Side-chain swaps in a minibinder against a DUF6883 domain

The target is a DUF6883 domain-containing protein from Cyanobacteriota, with this sequence: MKLPNGHLADLGNKIEEYSLNLNHQAGKNKAILFASKLGITLENAELLKQALKEAAINEDVIIQKTNEYGTHYNMKFWLQTEVGESLILAAWIIRSGETFPRLTNCYPVKK

The starting design is a helical minibinder of 75 residues: NKEKRKRKMKIIEFFYEEMLELAAEFPKATMAMVEFFFQKYLNSVEDVDDDEKVMDLGYAYVGNMHIFLDELEDQ

In silico complex, binder last:
Amino acid sequence: MKLPNGHLADLGNKIEEYSLNLNHQAGKNKAILFASKLGITLENAELLKQALKEAAINEDVIIQKTNEYGTHYNMKFWLQTEVGESLILAAWIIRSGETFPRLTNCYPVKK
Amino acid sequence: NKEKRKRKMKIIEFFYEEMLELAAEFPKATMAMVEFFFQKYLNSVEDVDDDEKVMDLGYAYVGNMHIFLDELEDQ
């Protein structure tokens, strides 16, 4: 299935604050992987943001869970750059009472 | 306040369950590994009063456990 209202997807600050932030204890492992596997850092963060916006419209998702916080979706897609390629997990939520997806996490995975 | 602490504890419990569910997908995962990442999460939110931040950190540490389990599976 496709992410509902994926054209309205909100990345928030997750990419800069966590996924690409080498100075954040919870995010630095993701930042290391993005840099080593794909050459993506804070300096070219728009490359990842554009890929996520396109994926939010075009890629398939699975419903991971529906609970009091909302409906959680998992997305996996291949991303290729000049440096390399990796499978990317992007996790989304449509919060209870809202109609658009918000990015909850994004990182390279092997499976 | 009591209601704020109750909401925070519910969020923390949700992410413990998420870690257990994630670990179930990886044959080499152990409960010691789940407890390690859960303790990291607990430490990160100890002085956090913002439910949004408690949620954000929960997602982040589940992701950190996923990355670790991916590497472990490769060995």

The binder meets the site with two helices. Helix 3 runs from the target's R95, past K14, Y18, A26 and K30, to Y107 and K110 near the target's C terminus. Helix 1 lies against a strand and loop carrying the target's K65, E68 and Y69. The structures are computed, and every change in binding described here is a prediction rather than a measurement.

The first candidate combines F14->E, F36->K and D70->E, and is predicted to bind more tightly than the starting design. In helix 1, F14 rests against the target's Y69 and H72, whereas E14 only grazes K65, N67 and Y69. Position 36, in helix 2, has no lasting contact either way. In helix 3, the longer E70 keeps the aspartate's hold on the target's K110, adding packing against V109 and a hydrogen bond to the K111 backbone. The binder's E21 loses its salt bridge to the target's K65, and I67 leaves the target's K30. Extra reach at position 70 may help, but no swap can be credited alone. All three carry forward as the running best.

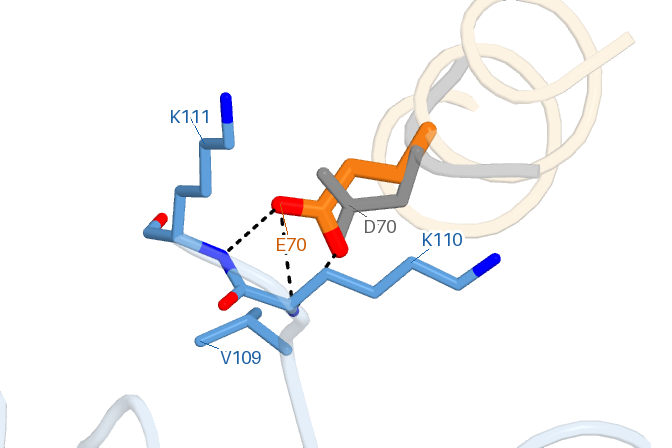
D70->E beside the target's V109, K110 and K111, with the old side chain in gray, the new one in orange and target residues in blue. Each close-up shows one of several predicted models, with close polar atoms joined by dashes; the description keeps to bonds found in a majority of the models.

For E18->R, D56->E and E71->K together, the predicted binding outlook is strongly negative. These three binder acids form salt bridges with the target's K65, K14 and K110, respectively. The variant cannot be placed reliably, so its contacts are unknown. Two of the swaps put positive charge where the binder faces a lysine, which makes repulsion a reasonable guess. None is kept.

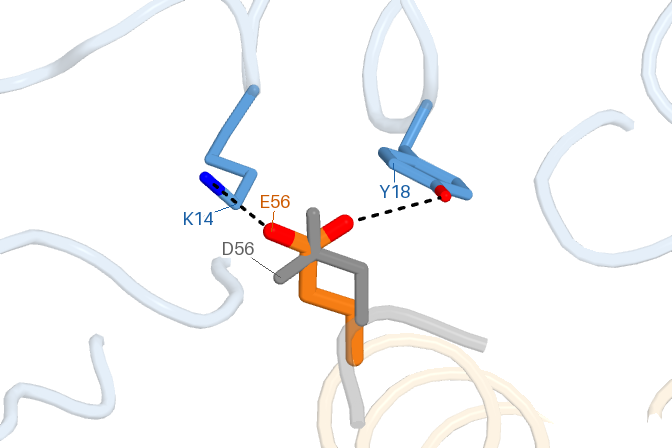
D56->E with the target's K14 and Y18.

Next is H66->E, and the computed verdict is a severely impaired binder. H66, in helix 3, lies against the target's Y107 and hydrogen-bonds to it. Glutamate does both as well, so the contacts do not explain the loss. Perhaps the flat histidine ring suits this surface better than a flexible, charged side chain. H66 stays.

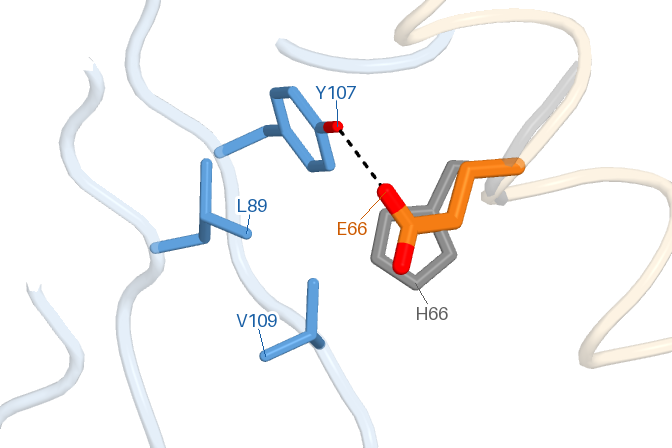
H66->E with the target's L89, Y107 and V109.

A60->K, also in helix 3, is a predicted regression from the running best. The alanine sits against the target's Y18, and its backbone accepts a hydrogen bond from the target's K30. Lysine still touches Y18, but its backbone bond goes to Y18 instead, and the binder's D56 stops packing against the target's K14. A long, positive side chain is probably awkward among these target lysines, and the swap is dropped.

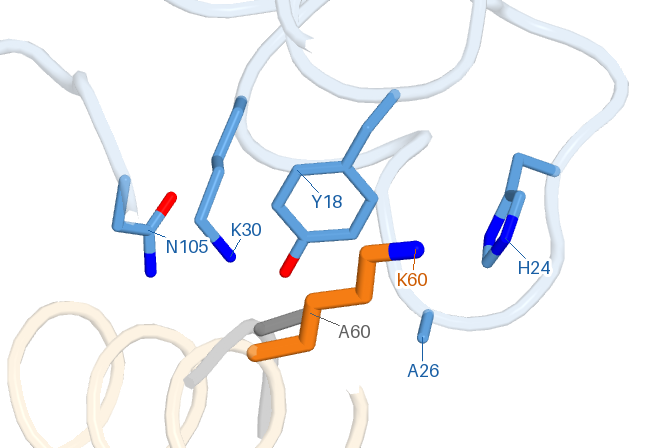
A60->K with the target's Y18, H24, A26, K30 and N105.

Against the target, the A60->N variant is predicted to perform better than the running best. Asparagine preserves the contact with the target's Y18 and hydrogen-bonds to K30 through its side chain, while the binder's N64 gives up its own bond to that lysine. A short, neutral amide can offer K30 an acceptor without adding positive charge, which would account for both results at this position. N60 carries forward.

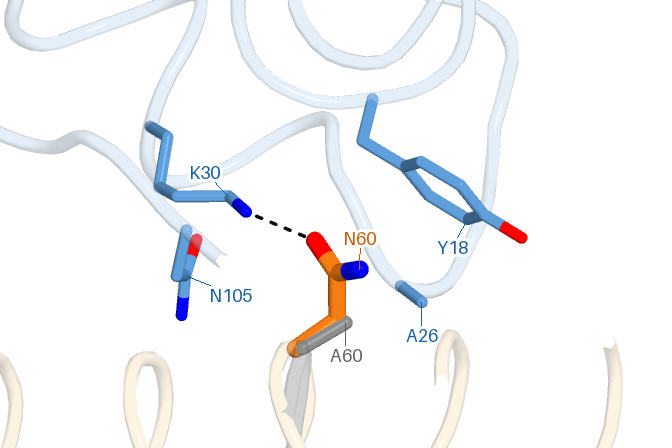
A60->N with the target's Y18, A26, K30 and N105.

E71->S comes out as probably looser than the running best in the prediction. Near the end of helix 3, E71 forms a salt bridge with the target's K110, which the short, uncharged serine scarcely reaches. The binder's L57 and N60 pick up contacts with the target's Y18 and A26, respectively, but these apparently do not make up for the lost charge pair. E71 stays.

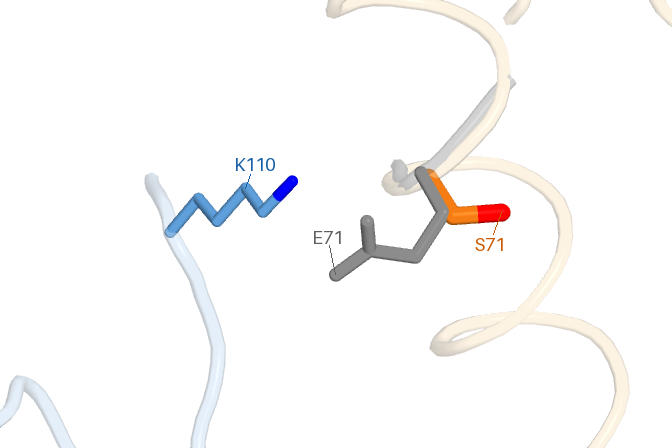
E71->S with the target's K110.

With K10->A, the computed outlook for binding is neutral. K10, in helix 1, lies along the target's E68 and forms a salt bridge with it, while alanine merely brushes the target's Y69. This bridge seems to contribute little, as is common when water competes for both charges. The running best keeps K10.

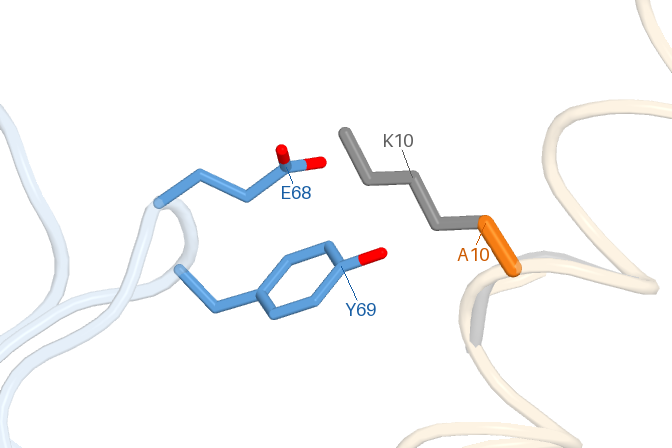
K10->A with the target's E68 and Y69.

For the candidate combining E52->D, G63->L and N64->D, the verdict is greatly impaired predicted binding. All three lie in helix 3: E52 pairs with the target's R95, G63 lightly touches its N105 and Y107, and N64 hydrogen-bonds to its A26 backbone. No trustworthy arrangement emerges for the variant. Leucine may not fit where glycine lets the helix approach, and aspartate lacks the hydrogen-bond donor of asparagine, but this candidate cannot separate those possibilities. The swaps are discarded.

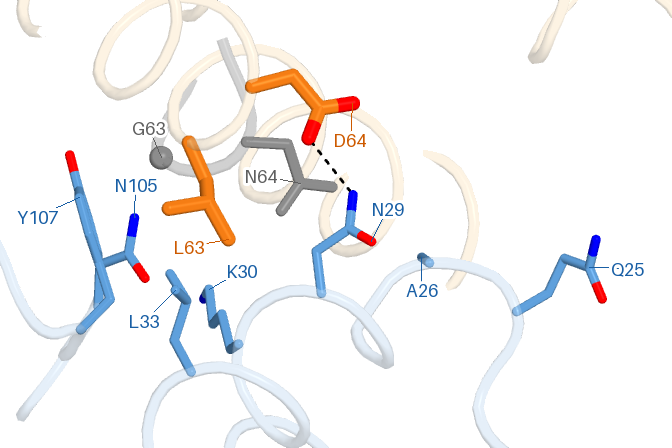
G63->L and N64->D with the target's Q25, A26, N29, K30, L33, N105 and Y107.

D56->E on its own is modelled as a step back from the running best. D56, in helix 3, nestles against the target's K14 and Y18 and pairs with the K14 charge. Glutamate retains all of this, and both it and the binder's K53 gain hydrogen bonds to Y18. It also comes close to the target's negatively charged E17. That repulsion, or the difficulty of fitting a longer chain, may outweigh the new bonds. D56 stays.

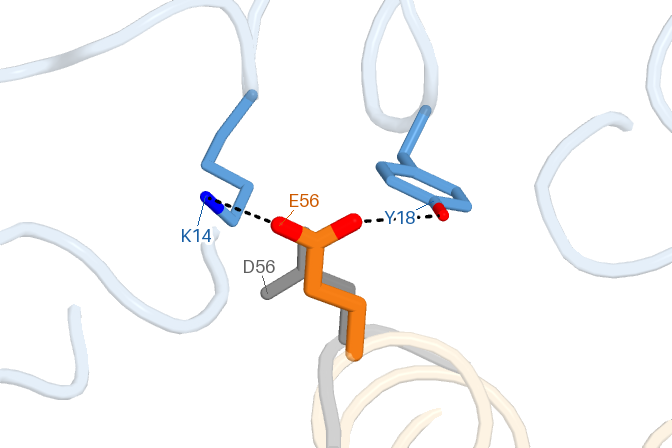
D56->E with the target's K14 and Y18.

The Y59->N variant is expected to perform far worse against the target than the running best. From helix 3, the tyrosine packs against the target's H72 and T104 and hydrogen-bonds to H72. Asparagine keeps the backbone hydrogen bond to the target's N105 and settles against that residue, but loses the ring's contacts. The binder's K10 also stops packing against the target's E68. A small amide probably leaves this space underfilled, and Y59 is retained.

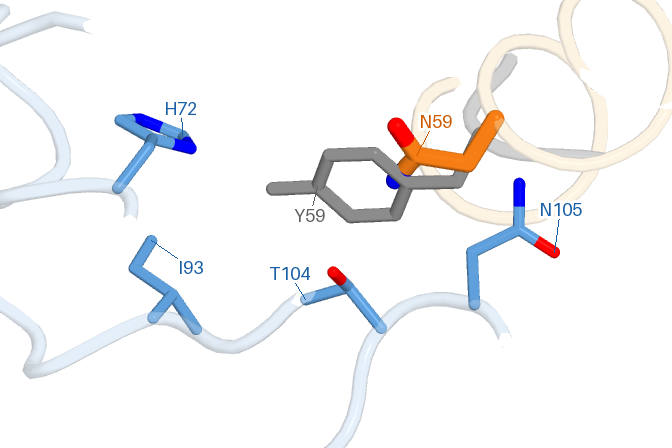
Y59->N with the target's H72, I93, T104 and N105.

M55->F gives a complex predicted to be tighter than the running best. Both side chains reach from helix 3 to the target's Y69, and an aromatic ring plausibly offers it a broader, more rigid partner. The binder's E14 now packs against Y69 too, and N60 against the target's A26. The gain comes even though the binder's D56 approaches the target's E17 and Y59 loses its hold on the target's H72, so neither feature seems decisive alone. F55 carries forward.

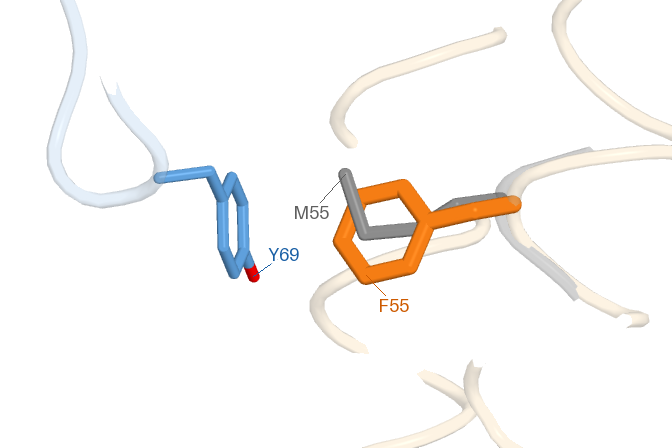
M55->F with the target's Y69.

Taken together, E14->Q, Y59->Q and N64->P have a very poor predicted binding outlook. In the running best, E14 by now makes a salt bridge to the target's K65 and a hydrogen bond to its N67. Y59 rests on the target's T104, and N64 bonds to its A26 backbone. The variant has no dependable docked structure. Losing a charge, losing a ring and putting proline into helix 3 could each do harm, and none of the swaps is kept.

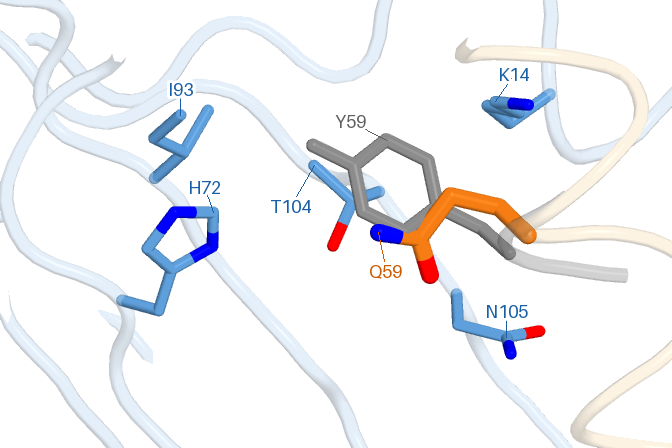
Y59->Q with the target's K14, H72, I93, T104 and N105.

For Q39->K, the computed verdict is an equivalent binder. The position is in helix 2, and neither side chain makes a persistent contact with the target. The binder's Y59 regains its hydrogen bond to the target's H72 without evident benefit. Q39 stays.

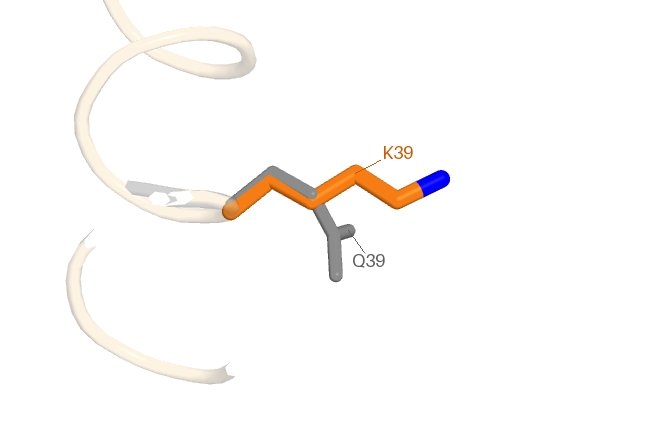
Q39->K, with no target residue near enough to be drawn.

H66->M is a large predicted regression from the running best. Methionine still lies against the target's Y107 but loses the hydrogen bond, and renewed contact between the binder's Y59 and the target's H72 does not rescue it. Since glutamate keeps a bond to Y107 and also fares badly, the likely need is for histidine's combination of ring shape and polarity. H66 is retained.

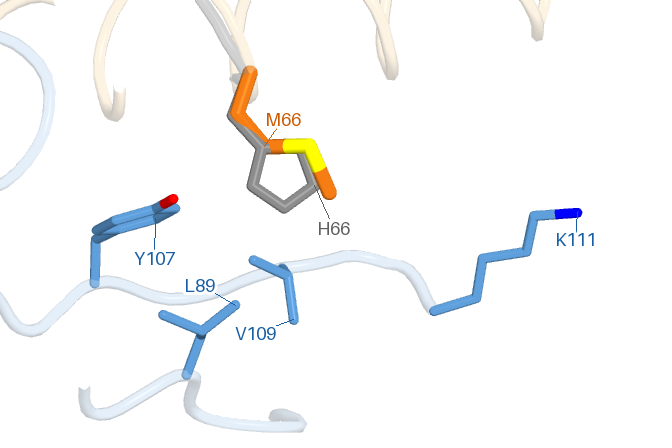
H66->M with the target's L89, Y107, V109 and K111.

Against the target, E52->D alone is predicted to perform on par with the running best. The shorter acid still reaches the target's R95, although the binder's N60 slips away from the target's A26. This suggests that G63->L, N64->D or both caused the earlier loss when they accompanied this swap. E52 stays.

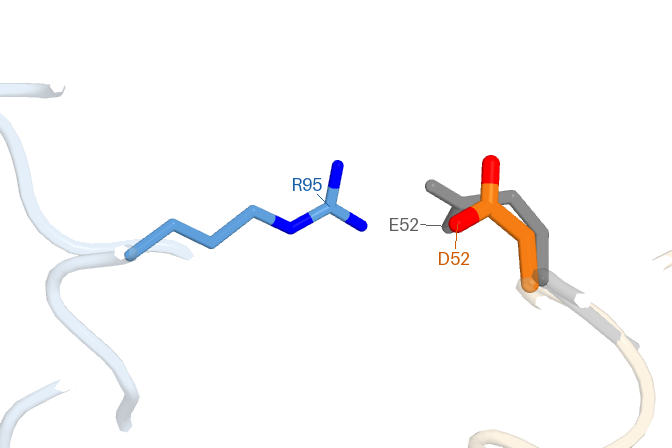
E52->D with the target's R95.

The candidate with E18->D, Y59->F and H66->P is predicted to bind far more loosely than the running best. E18, in helix 1, hydrogen-bonds to the target's Q64 and pairs with K65, while Y59 and H66 meet the target's T104 and Y107, respectively. The variant's placement is too uncertain to read. Proline is the natural suspect, since it removes a sensitive histidine and can distort the helix, but the shorter acid and missing hydroxyl may also contribute. None is adopted.

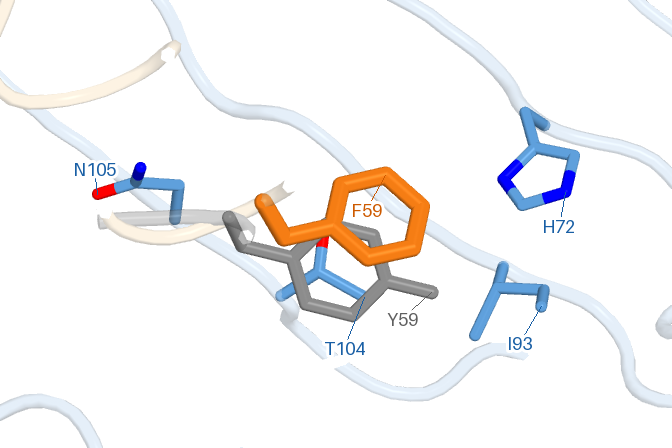
Y59->F with the target's H72, I93, T104 and N105.

The best design overall carries F14->E, F36->K, M55->F, A60->N and D70->E. It has a confidently modelled interface and is predicted to bind far better than the starting design.

Its sequence is: NKEKRKRKMKIIEEFYEEMLELAAEFPKATMAMVEKFFQKYLNSVEDVDDDEKVFDLGYNYVGNMHIFLEELEDQ

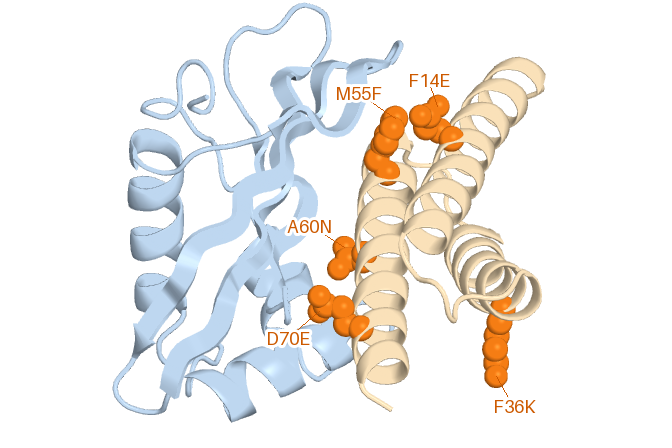
The whole final complex, with the target in pale blue, the binder in pale orange and the side chains that differ from the start as orange spheres.

The predictions favor a binder whose interface is carried mainly by helix 3. They prefer phenylalanine at 55 against the target's Y69, aspartate at 56 beside its K14 and Y18, tyrosine at 59 over its T104, asparagine at 60 for its K30, and histidine at 66 against its Y107. Acids face the target's lysines, with binder positions 14 and 18 at K65 and positions 70, 71 and 74 around K110, though only E71 among these is tested alone. Position 52 accepts either acid, and positions 10 and 39 tolerate the swaps tried. The predictions argue against lysine at 60, a longer acid at 56, removing the charge at 71, and giving up the rings at 59 or 66. More tentatively, since the evidence comes from combined swaps, they also disfavor positive charge at 18 and 71, bulk at 63, an acid at 64 and proline within helix 3.